Interviewer: The target is an ATP-binding protein from Actinomycetota, possibly just one domain of it: MEIKIGIQHTARELNLESNLSAEEVEAAVAAALKDGGVLTLADEKDRKVLIPGSKIAYVELGEPTGRRVGFGAI

The starting antibody Fv is: VH: EVQLVESGGGLVQPGGSLRLSCAASGFTISEYPMHWVRQAPGKGLEWVASIVASSGETYYADSVKGRFTISADTSKNTAYLQMNSLRAEDTAVYYCARDPGYFIKNDPDSGDYWGQGTLVTVSS VL: DIQMTQSPSSLSASVGDRVTITCRASQSVGAELAWYQQKPGKAPKLLIYSASYLQSGVPSRFSGSRSGTDFTLTISSLQPEDFATYYCQQSFSDVYTFGQGTKVEIK

Predicted starting complex, target first:
Amino acid sequence: MEIKIGIQHTARELNLESNLSAEEVEAAVAAALKDGGVLTLADEKDRKVLIPGSKIAYVELGEPTGRRVGFGAI
Amino acid sequence: EVQLVESGGGLVQPGGSLRLSCAASGFTISEYPMHWVRQAPGKGLEWVASIVASSGETYYADSVKGRFTISADTSKNTAYLQMNSLRAEDTAVYYCARDPGYFIKNDPDSGDYWGQGTLVTVSS
Amino acid sequence: DIQMTQSPSSLSASVGDRVTITCRASQSVGAELAWYQQKPGKAPKLLIYSASYLQSGVPSRFSGSRSGTDFTLTISSLQPEDFATYYCQQSFSDVYTFGQGTKVEIK
Repeated sequence: MEIKIGIQHTARELNLESNLSAEEVEAAVAAALKDGGVLTLADEKDRKVLIPGSKIAYVELGEPTGRRVGFGAI
Repeated sequence: EVQLVESGGGLVQPGGSLRLSCAASGFTISEYPMHWVRQAPGKGLEWVASIVASSGETYYADSVKGRFTISADTSKNTAYLQMNSLRAEDTAVYYCARDPGYFIKNDPDSGDYWGQGTLVTVSS
Repeated sequence: DIQMTQSPSSLSASVGDRVTITCRASQSVGAELAWYQQKPGKAPKLLIYSASYLQSGVPSRFSGSRSGTDFTLTISSLQPEDFATYYCQQSFSDVYTFGQGTKVEIK
């Protein structure tokens, strides 16, 4: 699943490919937003990104994992 | 390679003005929050101001509000600190710093960067 | 503004000692606290971010922890190069604040 994260105070948007479900990502985001927590996500290559919860502007969830297999025909 | 180079420090009389520059290379300043942090001789660190160049948002410590203005010129990739109505207690080394905004574990480029500092002395 | 109170203001310790420095926030900052090391004549260097995460290239003898609004920097076995002043800094607020610093002197 593609995850896009907007970070407050920067023009940079993070893009991650994750094996987590949408529900798992939503739970991680909710925990990070609570009491100044930290959003920790790993992509499929185990790169770990740490985002302070107070600095999350938005999180955009893409299509479920596996939908992109058919697009390579173009 | 990321570099920050401060300039514009010097000797100035009380009530005077000075403009500090922070020339950035190796990154685009509109992508990261930028900060000024000062340190009076023999004293601790004091955050002074921040700018988010992409939105124009600025933030100031109470000790400098109304006297200091942070700005950025993205075409020159440079942040500035305009210091007016200077006082003896503004005497310090002034550092500029890049805020990473977030961290990537075990990535050496995922951290803050600081310049070398520029000395401002406010004295009669 | 959120005040950050460090203790002690200075300490002396021997090489090999376990050193603990504390920082208390006047209100909740969550985990948005960093620890910096500064040597004379140099810019500060980030050691710990998000209360407990080690910055890349920082020796594993450094660690950070949080209990509520109390934060701790620990050096498990002090080395001669650890002579420096240490600062905590909160980034929860848009108005950042540093602790007043802790000077570590090696006997």

Where is the site?

Designer: It covers the target's Ile7 to Leu16 region and much of the stretch from Asp35 to Lys55, mostly strands and loops. Numbering runs sequentially along each chain, with no antibody scheme. Every structure and outcome here is computed, and nothing is measured. The starting antibody, our current lead, has no reliable placement on the target.

Interviewer: If a design with heavy-chain Y102L and K105I were built, would it beat the current lead?

Designer: Probably not; they are predicted to be even. In CDR-H3, leucine replaces an aromatic ring and isoleucine removes a positive charge, but the antibody still finds no settled position.

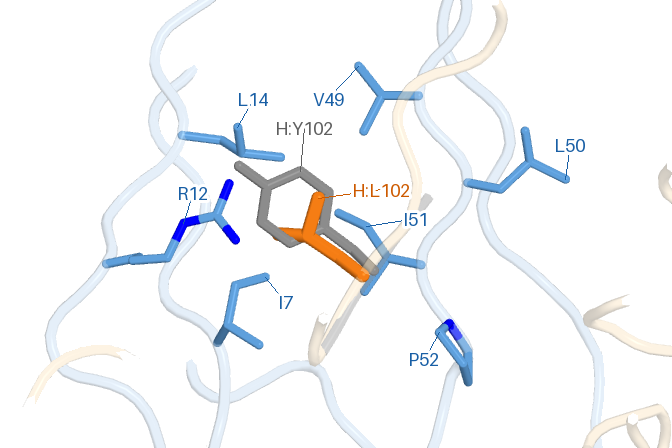
Heavy-chain Y102L is shown with target Ile7, Arg12, Leu14 and Ile51, with the old side chain gray, the new one orange and target residues blue. The close-ups each come from a single predicted structure, whose polar contacts are dashed; a bond that most other predictions lack is treated as absent in the text.

Interviewer: Can heavy-chain I104Q out-bind the current lead?

Designer: No, it is predicted to fall short. This CDR-H3 position goes from hydrophobic to polar, which may matter, but neither model is firm enough to show why.

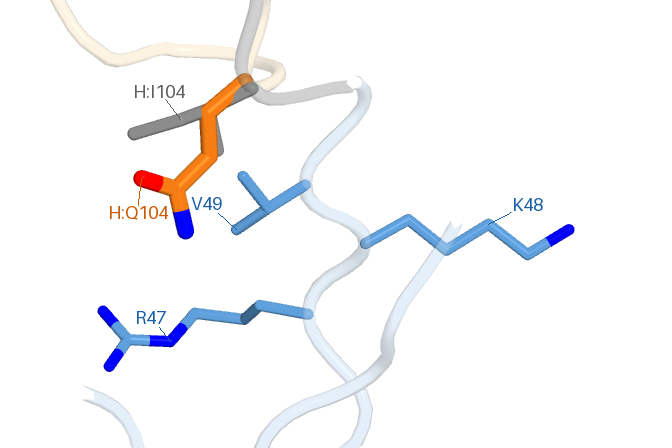
Heavy-chain I104Q is shown with target Arg47, Lys48 and Val49.

Interviewer: What does heavy-chain P100V do to predicted affinity?

Designer: It falls. Proline restricts the backbone, so valine might loosen CDR-H3, though there are no dependable contacts to check that against.

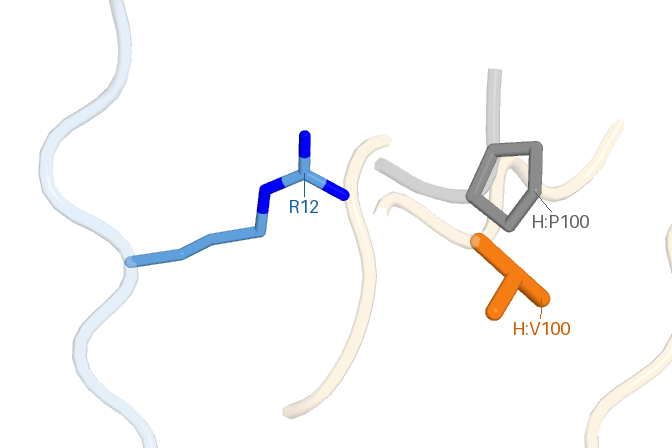
Heavy-chain P100V is shown with target Arg12.

Interviewer: Does light-chain F92S improve binding?

Designer: No, modelled binding is worse. Serine strips a large nonpolar surface from CDR-L3, but with both placements uncertain, I can't point to a lost contact.

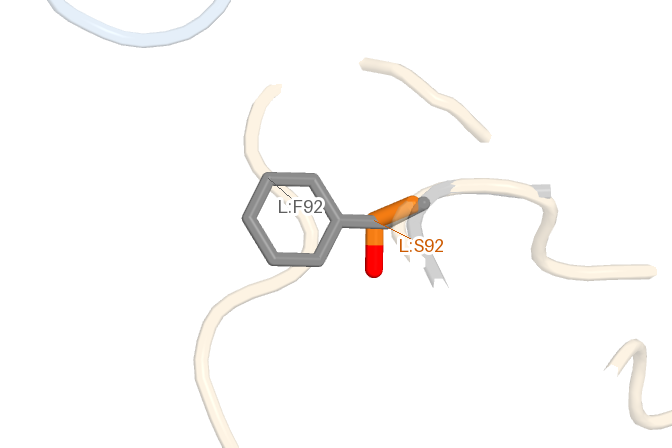
Light-chain F92S is shown with the old binder laid onto the new pose and no target residue near enough to draw.

Interviewer: Would a design with light-chain G30Y beat the current lead?

Designer: Probably not; it is expected to bind less well. Tyrosine adds bulk to CDR-L1 and removes glycine's flexibility. The placement remains unresolved, so the cause is unclear.

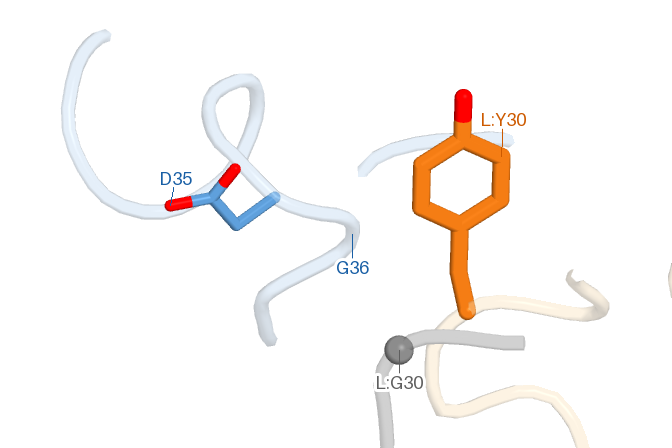
Light-chain G30Y is shown with target Asp35 and Gly36.

Interviewer: Can heavy-chain P33E with K105E out-bind the current lead?

Designer: Yes, by a large predicted margin, and this becomes the current lead. A defined interface now appears. Heavy-chain Glu33, in CDR-H1, forms a salt bridge with target Lys55. Heavy-chain Glu105 rests against target Arg47 and Lys48, making one backbone-to-backbone hydrogen bond with Lys48 and another hydrogen bond to that residue's backbone. Acids plausibly suit these basic patches better than proline and lysine, though I can't divide the credit between the changes.

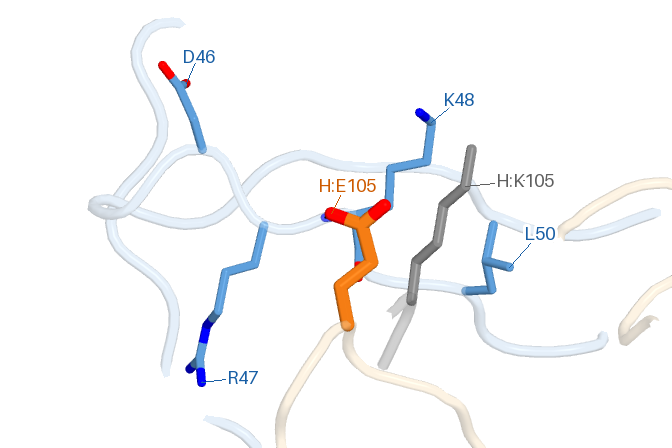
Heavy-chain K105E is shown with target Asp46, Arg47, Lys48 and Leu50.

Interviewer: How does predicted affinity respond to heavy-chain I104T with E105S?

Designer: It falls. In the current lead, heavy-chain Ile104 nestles against target Leu14, Arg47 and Val49, next to Glu105's hold on target Lys48. With two small polar residues there, the placement becomes uncertain again. Lost packing, lost charge or both could be responsible.

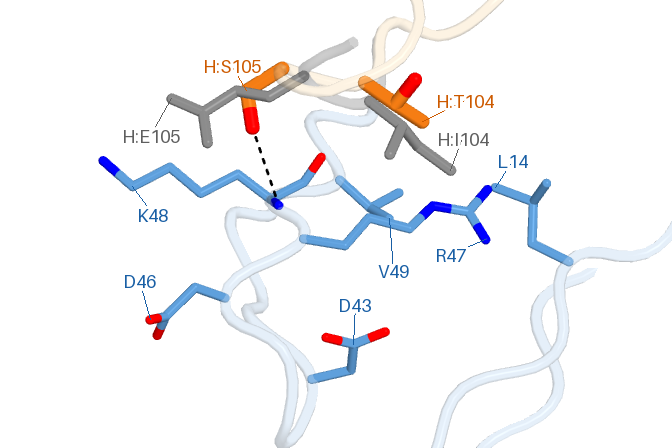
Heavy-chain I104T and E105S are shown with target Leu14, Arg47, Lys48 and Val49.

Interviewer: Do light-chain S28N and V29N make it bind better?

Designer: No, predicted binding stays about the same, so the current lead stands. In CDR-L1, Ser28 hydrogen-bonds to target Asp35, whereas Asn28 only grazes it. Light-chain Val29 brushes target Gly36, and Asn29 makes no lasting contact. Light-chain Tyr96 also loses a hydrogen bond to target Lys55. These contacts seem to contribute little.

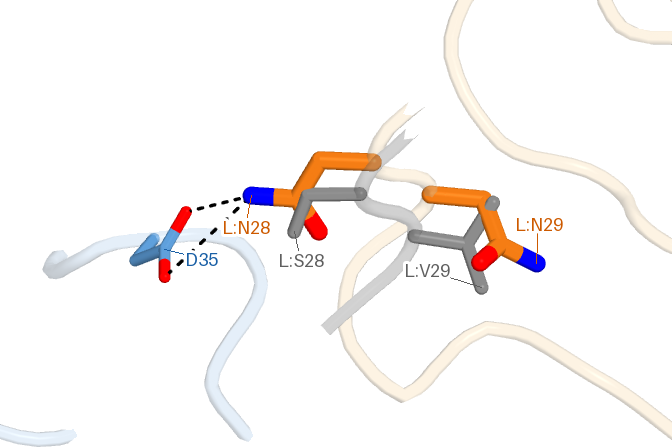
Light-chain S28N and V29N are shown with target Asp35.

Interviewer: Suppose heavy-chain D109P were built. Would it beat the current lead?

Designer: Probably not; the prediction is weaker binding. Asp109, in CDR-H3, lies against target Arg12 and forms a salt bridge with it. With proline, the model no longer settles on a position, perhaps because the charge pair is gone or the loop is bent differently.

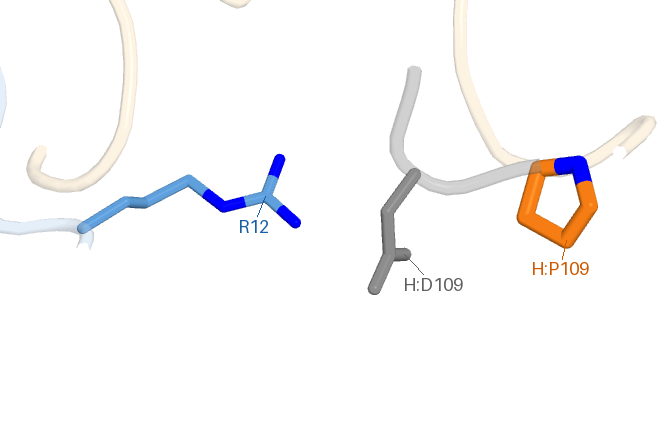
Heavy-chain D109P is shown with target Arg12.

Interviewer: Can heavy-chain I104N out-bind the current lead?

Designer: No, it is predicted to fall far short. Isoleucine's packing against target Leu14, Arg47 and Val49 gives way to an uncertain placement. This change comes alone, and together with the glutamine result it suggests that a polar amide can't replace a hydrophobic surface here.

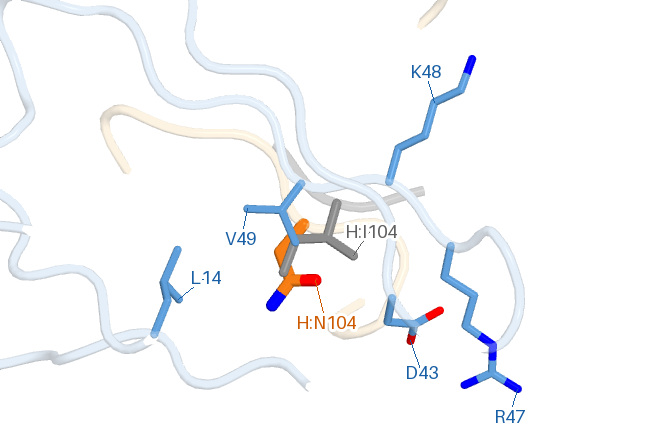
Heavy-chain I104N is shown with target Leu14, Asp43, Arg47 and Val49.

Interviewer: What happens to predicted affinity with heavy-chain E31Y and light-chain E32V?

Designer: It rises, making this the current lead. In CDR-H1, Glu31's salt bridge with target Arg12 is exchanged for Tyr31 packing on target Ala11 and Arg12. In CDR-L1, Glu32 touches target Pro52 and hydrogen-bonds to target Ser54; Val32 gives up those bonds and sits against target Gly36 and Pro52. Light-chain Tyr53 also gains contact with target Thr40. Nonpolar packing may suit these spots better than charge, but neither change is tested alone.

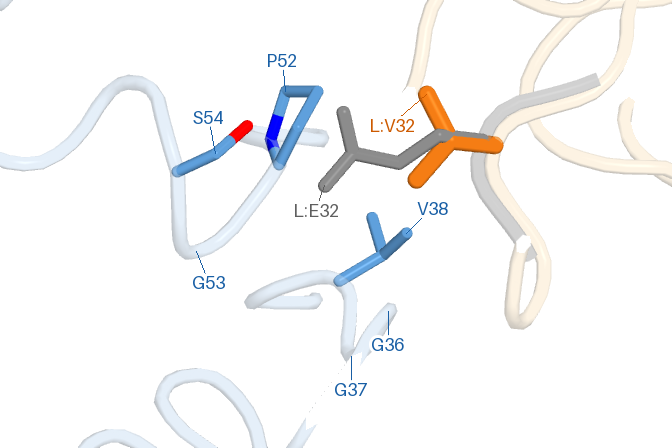
Light-chain E32V is shown with target Gly36, Val38, Pro52 and Ser54.

Interviewer: Does heavy-chain Y59L help binding?

Designer: No, predicted binding is much worse. Tyr59, in CDR-H2, only skims target His9, and leucine has no steady contact. Heavy-chain Tyr31 also loses its packing on target Arg12. Such small differences don't explain so large a drop.

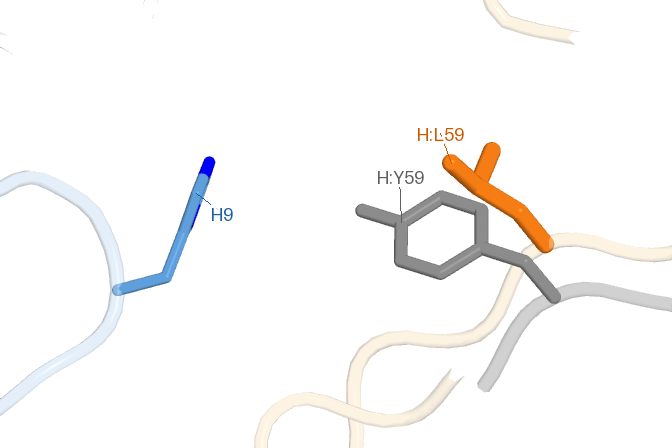
Heavy-chain Y59L is shown with target His9.

Interviewer: If heavy-chain E33D and light-chain F92V were built together, would they beat the current lead?

Designer: Probably not; the design is predicted to be far weaker. Heavy-chain Glu33 bridges to target Lys55 while touching and hydrogen-bonding to target His9, and light-chain Phe92 lies on target Gly36. After the changes, no placement is trustworthy. Aspartate keeps the charge but may be too short, and valine may miss the surface the ring covers. Either could account for the loss.

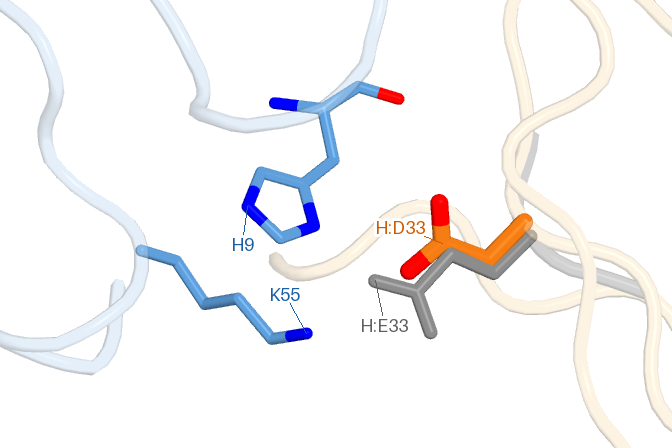
Heavy-chain E33D is shown with target His9 and Lys55.

Interviewer: Can heavy-chain I104Y out-bind the current lead?

Designer: Yes, the prediction says it can, and it becomes the current lead. Tyrosine keeps isoleucine's contact with target Val49, gives up Leu14 and Arg47, and both packs against and hydrogen-bonds to target Asp43. Unlike glutamine, asparagine or threonine, it offers a broad ring beneath its polar tip, which probably lets it serve both partners. Elsewhere, heavy-chain Asp109 gains packing on target Arg12, while heavy-chain Tyr31 loses its packing and Tyr102 its hydrogen bond there. Light-chain Tyr49 loses contact with target Pro52.

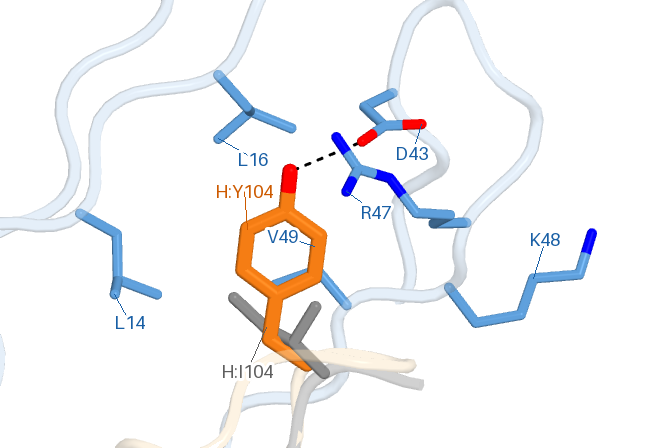
Heavy-chain I104Y is shown with target Leu14, Asp43, Arg47 and Val49.

Interviewer: How do heavy-chain F103Y and E105Y affect predicted affinity?

Designer: It falls sharply. Heavy-chain Tyr103 keeps phenylalanine's packing and backbone pairing with target Leu50. Heavy-chain Tyr105 still touches target Arg47 and pairs with the Lys48 backbone, but lacks glutamate's packing on Lys48 and its additional hydrogen bond. Heavy-chain Ser54 gains a bond to the backbone of target His9, and light-chain Val32 loses target Gly36. The contacts make losing the glutamate the likelier cause, though the added hydroxyl at 103 could also hurt.

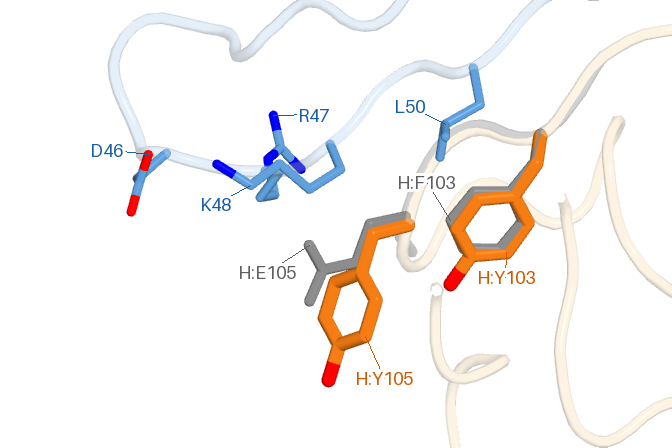
Heavy-chain E105Y and F103Y are shown with target Asp46, Arg47, Lys48 and Leu50.

Interviewer: Which design comes out best overall?

Designer: The one carrying heavy-chain E31Y, P33E, I104Y and K105E, with light-chain E32V. It is predicted to bind far better than the start, with moderate confidence in the interface.

Its sequence is: VH: EVQLVESGGGLVQPGGSLRLSCAASGFTISYYEMHWVRQAPGKGLEWVASIVASSGETYYADSVKGRFTISADTSKNTAYLQMNSLRAEDTAVYYCARDPGYFYENDPDSGDYWGQGTLVTVSS VL: DIQMTQSPSSLSASVGDRVTITCRASQSVGAVLAWYQQKPGKAPKLLIYSASYLQSGVPSRFSGSRSGTDFTLTISSLQPEDFATYYCQQSFSDVYTFGQGTKVEIK

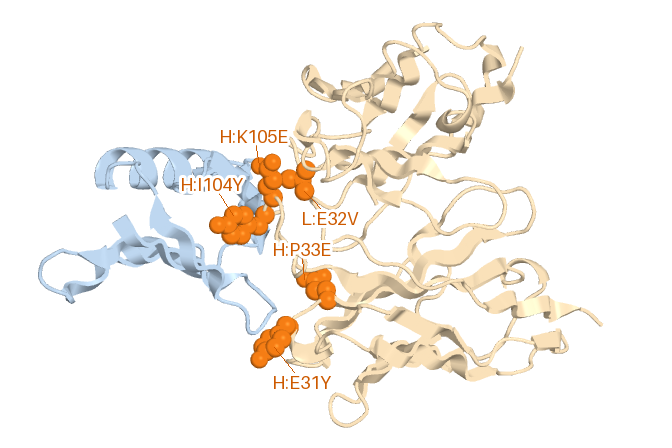
The whole final complex is shown with the target pale blue, the binder pale orange and side chains that differ from the start as orange spheres.

Interviewer: So what does this target want from a binder?

Designer: The predictions favor a CDR-H3 that pairs with the target's strand, through the backbones of heavy-chain Phe103 and Glu105 against target Leu50 and Lys48. Heavy-chain Tyr102 covers target Ile7, Arg12, Leu14 and Ile51. Heavy-chain 104 needs hydrophobic bulk over target Val49, and does best with a tyrosine that also reaches target Asp43.

Around that core, they favor acids facing basic residues: heavy-chain Glu33 at target Lys55, Glu105 beside target Arg47 and Lys48, and Asp109 at target Arg12. Packing completes the interface, with heavy-chain Tyr31 on target Ala11, light-chain Val32 on target Gly36 and Pro52, and light-chain Phe92 on target Asp35 and Gly36.

They argue against smaller polar side chains at heavy-chain 104, proline at 109 and leucine at 59. Designs that shrink light-chain Phe92 or replace heavy-chain Glu33 or Glu105 in the lead also fare worse, although the evidence for those two glutamates comes only from paired changes.